Student: The target is the RNA polymerase II subunit A C-terminal domain phosphatase SSU72, from Pecora: MSNMNRSMEAHRILRRKGFRVRSFGAGSRVRLPGRARNLPVVYDFSTTYEEMRKDLVRKDGQRYNSNGILHILGRNERIKPRPERFQECRDRFDVVFTCEESVYDKVVEELWVREQETFQPVHVINVD

The starting minibinder is: PPDDGAVFLAPPMSLEEIKEAMRPALAFARAQNGGGPVRLRVRSVGDEREAERFLRRLRAVDAELQ

In silico complex, binder last:
Amino acid sequence: MSNMNRSMEAHRILRRKGFRVRSFGAGSRVRLPGRARNLPVVYDFSTTYEEMRKDLVRKDGQRYNSNGILHILGRNERIKPRPERFQECRDRFDVVFTCEESVYDKVVEELWVREQETFQPVHVINVD
Amino acid sequence: PPDDGAVFLAPPMSLEEIKEAMRPALAFARAQNGGGPVRLRVRSVGDEREAERFLRRLRAVDAELQ
């Protein structure tokens, strides 16, 4: 939902192989593990990965270094400045890969309501 | 928590380009499952008749990765 880990690693891999790739989250907010299970850290999609990294260093750098989140944010910064939300993008795509059924369902729902302007389908592929 | 997104491939894509993109995407997904089997599901928004044909192509690519 957050365009943070698996989607960004897949983005990196496909981009390095020369594909024209974008990546998006399908949620309303970015959610990361926090201090406790019921206390996630939440950001708007407008927040940059760099801003998230600096905020988490300030809050508890040892925790977020040891759980790998600071590394993930650093990798993401090298790809694009911030997470992106699919519902806010109007570009057309031919193929979509998802790694989770909840993301698959939201992408299919969004594409279905957009009314396709071409006769070409969009193939949405979930692999889990 | 499984809080992630999706990757999107921009047009135009030929059938061969789609096949070539499927290989690294499926390889990545199998690695996420520890090398084990993955479950595939396809929806072809705009032409649902194409979904089964496309799924057969995906399964062929996935079999090559074993």

Tutor: The structures and binding effects here may be plausible, but all are predictions rather than measurements.

Student: Binder G5, in a loop, only grazes target residues such as S7 and F24. Does G5->S help, hurt or do nothing?

Tutor: It is predicted to hurt. Serine rests against target S7, but neighboring binder D4 loses hydrogen bonds to target S2 and R6. The loop may need glycine's flexibility.

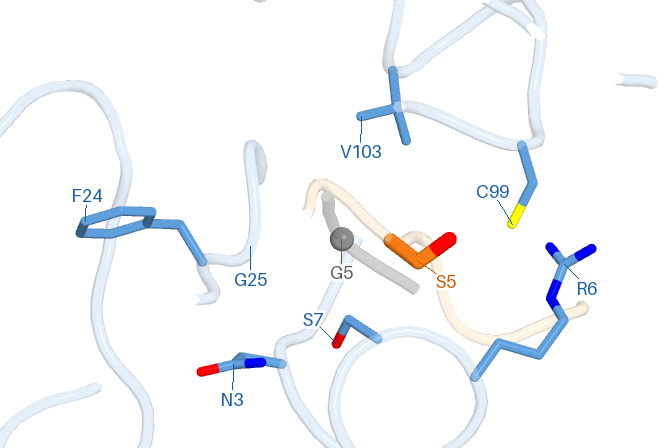
G5->S near target S7 and F24, with the old side chain gray, the new one orange and target residues blue. Dashes in these pictures mark polar contacts in a single prediction; only those that persist from model to model count as bonds in the text.

Student: Binder P24, in the first helix, lies against target L14 and K17. Is P24->V likely to hurt the interaction?

Tutor: No, it probably stays about the same. Valine touches the same residues, so either small nonpolar side chain seems to serve. The baseline keeps proline.

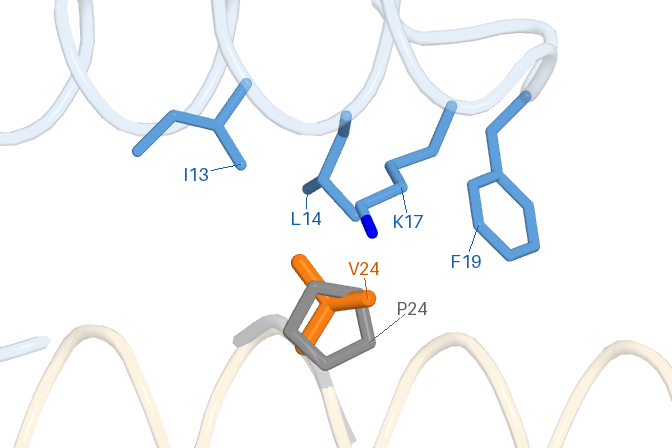
P24->V beside target L14 and K17.

Student: Binder R43, on the second strand, contacts target Y104 and V108 and pairs with the backbone of V124. Which way does R43->N shift affinity?

Tutor: Downward, in the prediction. Asparagine keeps those contacts, so they don't explain the drop.

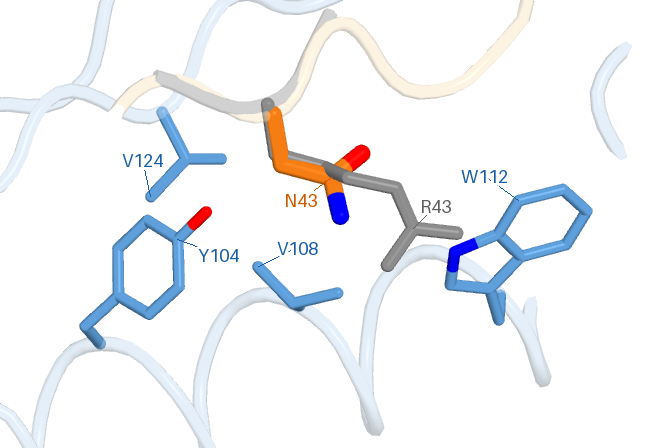
R43->N with target Y104, V108 and V124.

Student: Binder F8, on the first strand, sits among target R22, F24, F86, F93, V96 and V107, while binder Q32 brushes target R6. Does F8->L + Q32->E + R43->Y make the association less stable?

Tutor: Yes, it is modelled as less stable. Glutamate settles against target R6 and tyrosine against V124, but leucine loses side-chain contact with R22 and V107. An underfilled pocket is plausible, though no change is isolated.

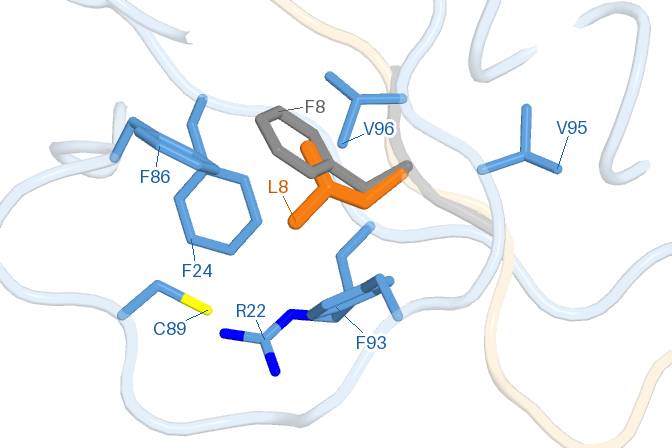
F8->L among target R22, F24, F86, F93 and V96.

Student: Binder R41 leans on target Y104 and forms a salt bridge with D105. Can F8->M + R41->D + R43->K out-bind the baseline?

Tutor: No, it is predicted to fall far short. Lysine keeps R43's contacts, but methionine misses target V107, and aspartate loses the salt bridge while bringing negative charge to an acidic patch. Either could contribute.

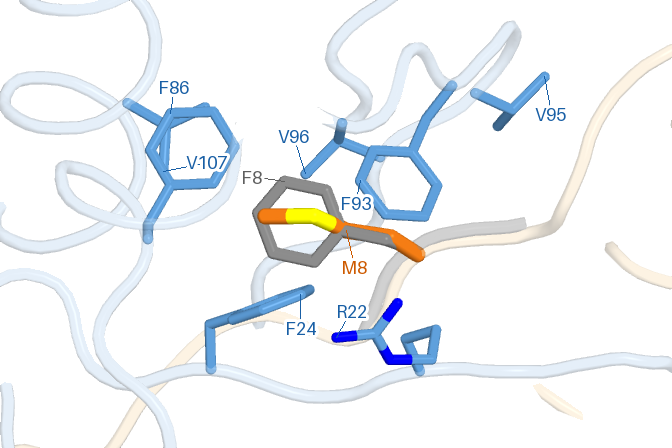
F8->M among target F24, F86, F93 and V107.

Student: Binder S44, on the second strand, hydrogen-bonds to target H123. How would you rate S44->Y?

Tutor: The prediction says it hurts badly. Tyrosine lies against target P121 and H123, the hydrogen bond goes, and binder D47 leaves P121. The ring is probably too bulky here.

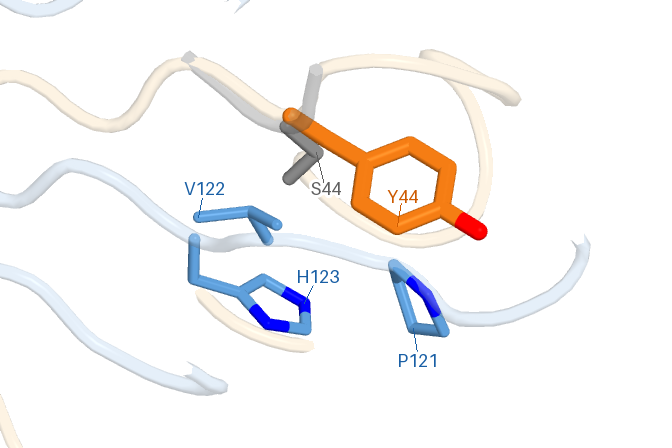
S44->Y beside target P121 and H123.

Student: Would R41->H alone, replacing the partner of target D105, weaken the interaction?

Tutor: Yes, it likely would. Histidine keeps target Y104 and the backbone pairing with N126, but forms no salt bridge, presumably because it is shorter and mostly uncharged.

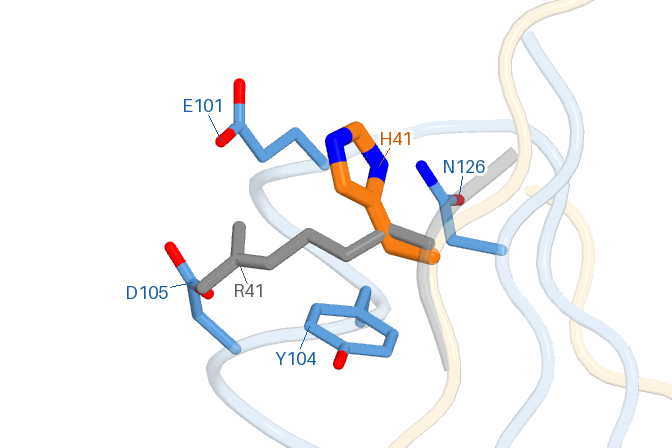
R41->H with target E101, Y104, D105 and N126.

Student: Binder A21, in the first helix, touches target F19. Where does A21->R send affinity?

Tutor: Sharply downward, as computed. Arginine still touches F19, but binder V7 loses target A10 and V21. A long, charged side chain may disturb this nonpolar packing.

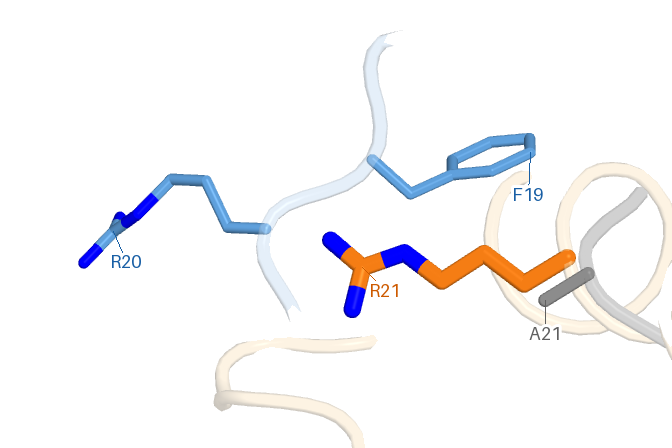
A21->R near target F19 and R20.

Student: Binder D47, in a loop, rests on target P121. Does D47->V destabilize the complex?

Tutor: Yes, the modelled complex is less stable. Valine also rests on P121, so the contacts offer no explanation.

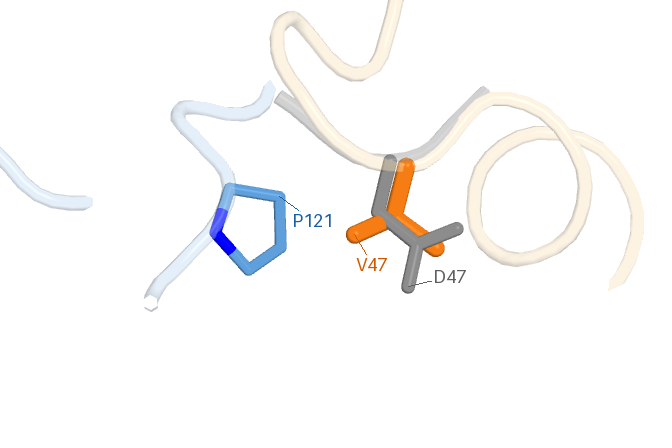
D47->V beside target P121.

Student: Binder A6 pairs with the backbone of target F24, R41 bridges to target D105, and binder E50 skims target H123. Can A6->Q + R41->K + E50->Q beat the baseline?

Tutor: No, it is expected to trail by a wide margin. Q6 hydrogen-bonds to target R6, Q50 to H123, and K41 bridges to E101 instead. Binder V7 takes over the F24 pairing, suggesting that the first strand slips, though I can't single out the cause.

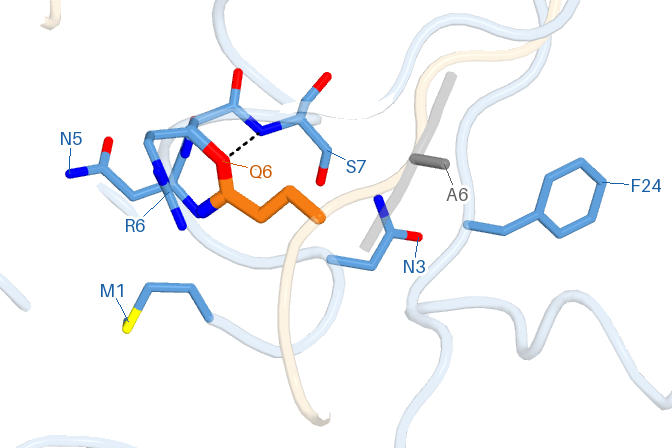
A6->Q near target R6, S7 and F24, with the old binder laid onto the new pose.

Student: Binder D4 hydrogen-bonds along the target's N-terminal stretch, including S7, and forms a salt bridge with R6. Is D4->H helpful, harmful or neutral?

Tutor: Harmful, by prediction. Histidine merely touches target M1. It probably can't replace a carboxylate that both accepts backbone hydrogen bonds and attracts arginine.

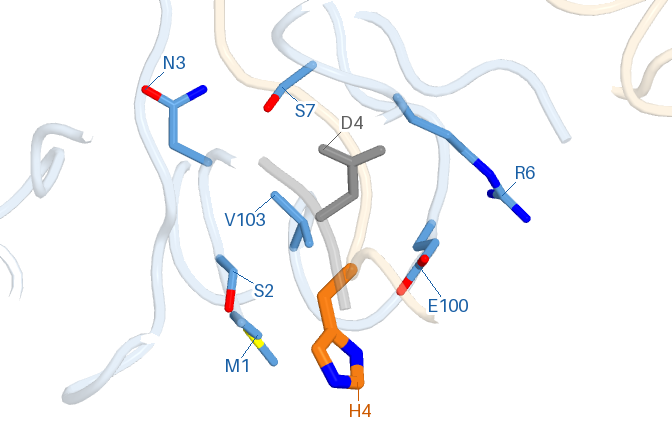
D4->H near target M1, S2, R6 and S7.

Student: Binder F8 fills the pocket around target F24, F86 and F93. Is F8->R likely to hurt?

Tutor: Yes, likely a great deal. Arginine keeps target F24 and F93 but loses F86, V96 and V107. Burying a charge in so oily a pocket is probably costly.

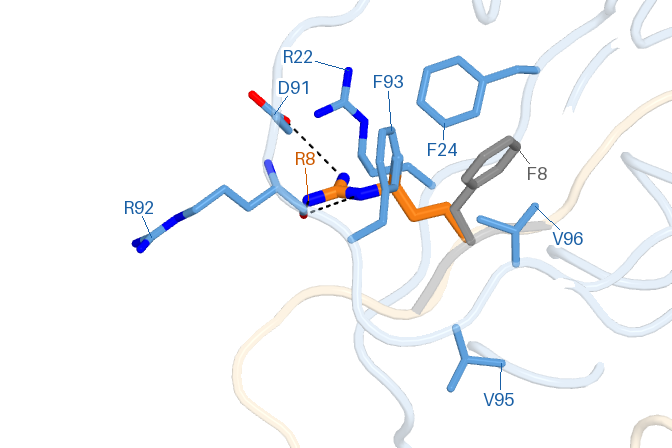
F8->R with target R22, F24, F93 and V96.

Student: Binder V7 touches target S7, A10 and V21, next to F8 in its pocket. Binder V45 touches target L111 and pairs with the backbone of V122. What does V7->I + F8->I + V45->P do to affinity?

Tutor: Predicted affinity drops steeply. I7 trades packing on target V21 for F97, I8 misses V107, and P45 shifts to E115 and P121, losing the V122 pairing. Proline lacks a backbone NH, so it is a suspect, but the changes come together.

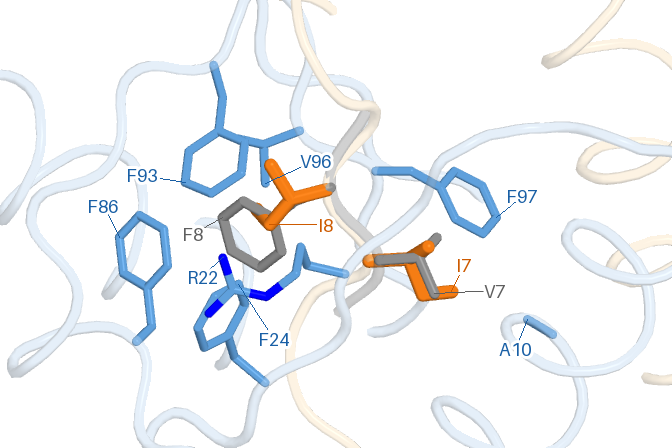
V7->I and F8->I with target A10, F24, F86 and F97.

Student: Binder L9 contacts target V21 and V95 and pairs with D94 and V95. Binder A10 hydrogen-bonds to target R20, and R41 bridges to D105. Does L9->Y + A10->V + R41->Y loosen the association?

Tutor: Yes, in the prediction. Y9 reaches target L14 and F19, V10 touches R20 and V21, and Y41 adds E101. The D94 pairing and the salt bridge disappear, however, which may outweigh the extra packing.

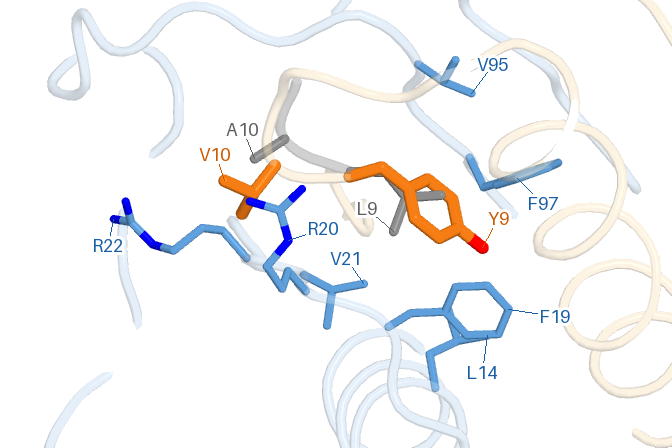
L9->Y and A10->V with target L14, F19, R20, V21 and V95.

Student: Binder G5 makes only glancing contact, V7 touches target S7, A10 and V21, and A21 touches F19. Can G5->F + V7->L + A21->I outdo the baseline?

Tutor: No, its computed binding falls short. F5 meets target R6, S7 and C99, I21 adds L14, and L7 swaps its old packing for L14. Binder D4 loses hydrogen bonds, as with G5->S, so replacing glycine may be part of the problem.

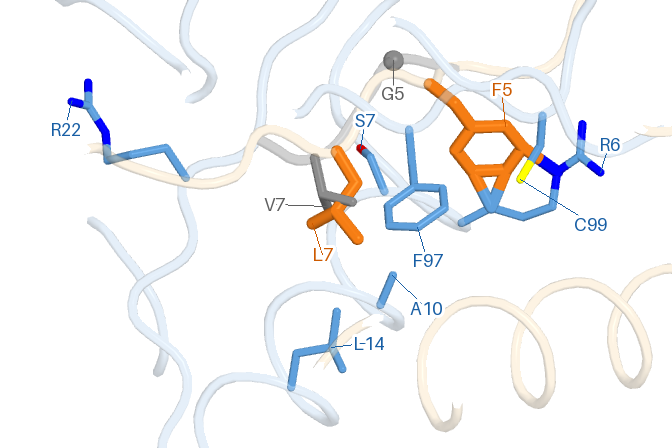
G5->F and V7->L with target R6, S7, L14 and C99.

Student: Binder F54, in the second helix, lies against target H123 and I125. What is your rating for F54->M?

Tutor: It is predicted to help greatly, and this mutant becomes the baseline. Methionine keeps only H123, while binder M13 gains target V95 and binder F28 gains C99. A flexible side chain may let the binder settle better, but the contacts hardly explain so large a gain.

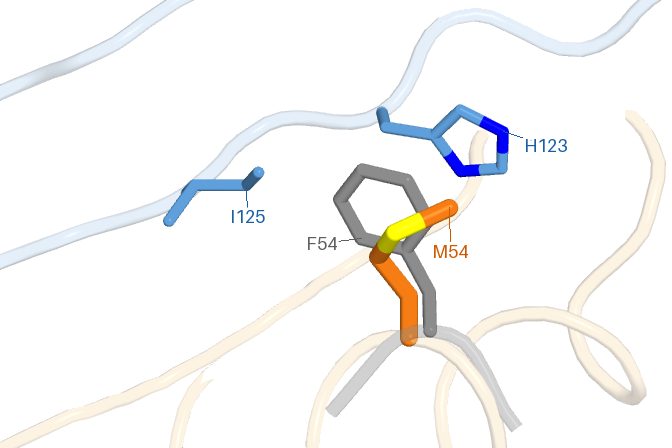
F54->M beside target H123 and I125.

Student: Binder F8 still occupies its pocket and pairs with the backbone of target R22. Would F8->Y harm binding?

Tutor: Yes, it likely would. Tyrosine loses both the pocket and the pairing, touching only target V21. There may be no room or partner inside for its hydroxyl.

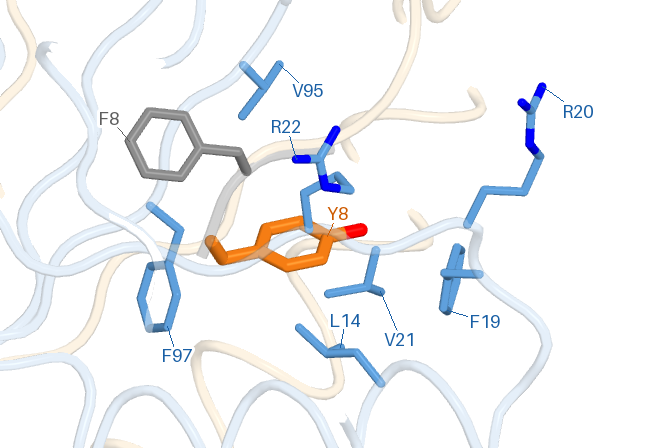
F8->Y near target R20, V21 and R22.

Student: Binder P24 still meets target L14 and K17. Which way does P24->V move affinity on this baseline?

Tutor: Neither way; predicted affinity is about unchanged. Valine again seems to do the same job on the same residues, and the baseline stands.

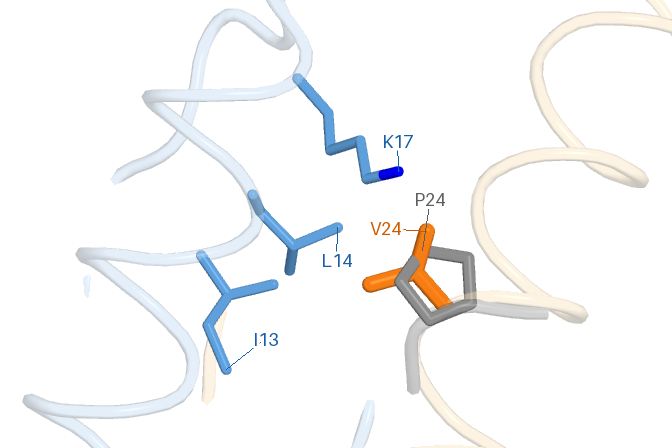
P24->V with target I13, L14 and K17.

Student: Binder A10 touches target R20 and pairs with its backbone, P24 meets L14 and K17, and binder L58 touches target I125. Does A10->E + P24->V + L58->A make the association less stable?

Tutor: No, it is modelled as more stable, and all the changes carry forward. E10 keeps target R20 and adds R22 and F93, V24 keeps its contacts, and A58 has no lasting contact. Glutamate may suit the nearby arginines, although no salt bridge appears. P24->V alone is neutral, which points toward the other changes without separating them.

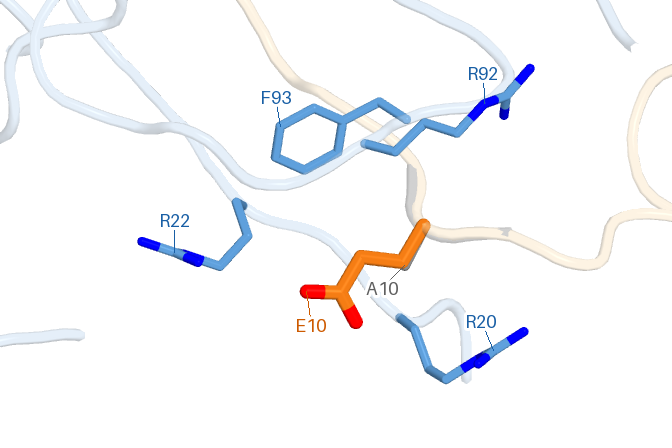
A10->E among target R20, R22, R92 and F93.

Student: Which design is best overall?

Tutor: The one with A10->E + P24->V + F54->M + L58->A, predicted to bind far better than the start: PPDDGAVFLEPPMSLEEIKEAMRVALAFARAQNGGGPVRLRVRSVGDEREAERMLRRARAVDAELQ

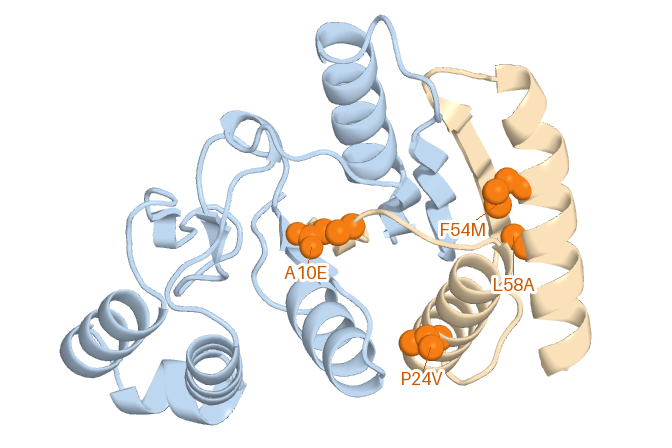
The final complex, with the target pale blue, the binder pale orange and side chains that differ from the start as orange spheres.

Student: What does this target want from a binder?

Tutor: The predictions favor strands that pair with its backbone: binder positions 6 to 10 with target R20 to F24 and D94 to F97, and positions 39 to 45 with V122 to D128. They favor phenylalanine at 8 for the hydrophobic pocket, aspartate at 4 for the target's N-terminal hydrogen bonds, arginine at 41 near acidic E101 and D105, and a small hydrogen-bonding serine at 44. Glycine at 5, alanine at 21, arginine at 43 and aspartate at 47 fare better than the alternatives tried.

Methionine at 54 gives the clearest predicted gain. Glutamate at 10 and alanine at 58 are supported only together, and 24 accepts proline or valine. The predictions argue against charge or a hydroxyl at 8, bulk at 44, arginine at 21 and, less certainly, proline at 45 or anything else that disrupts strand pairing.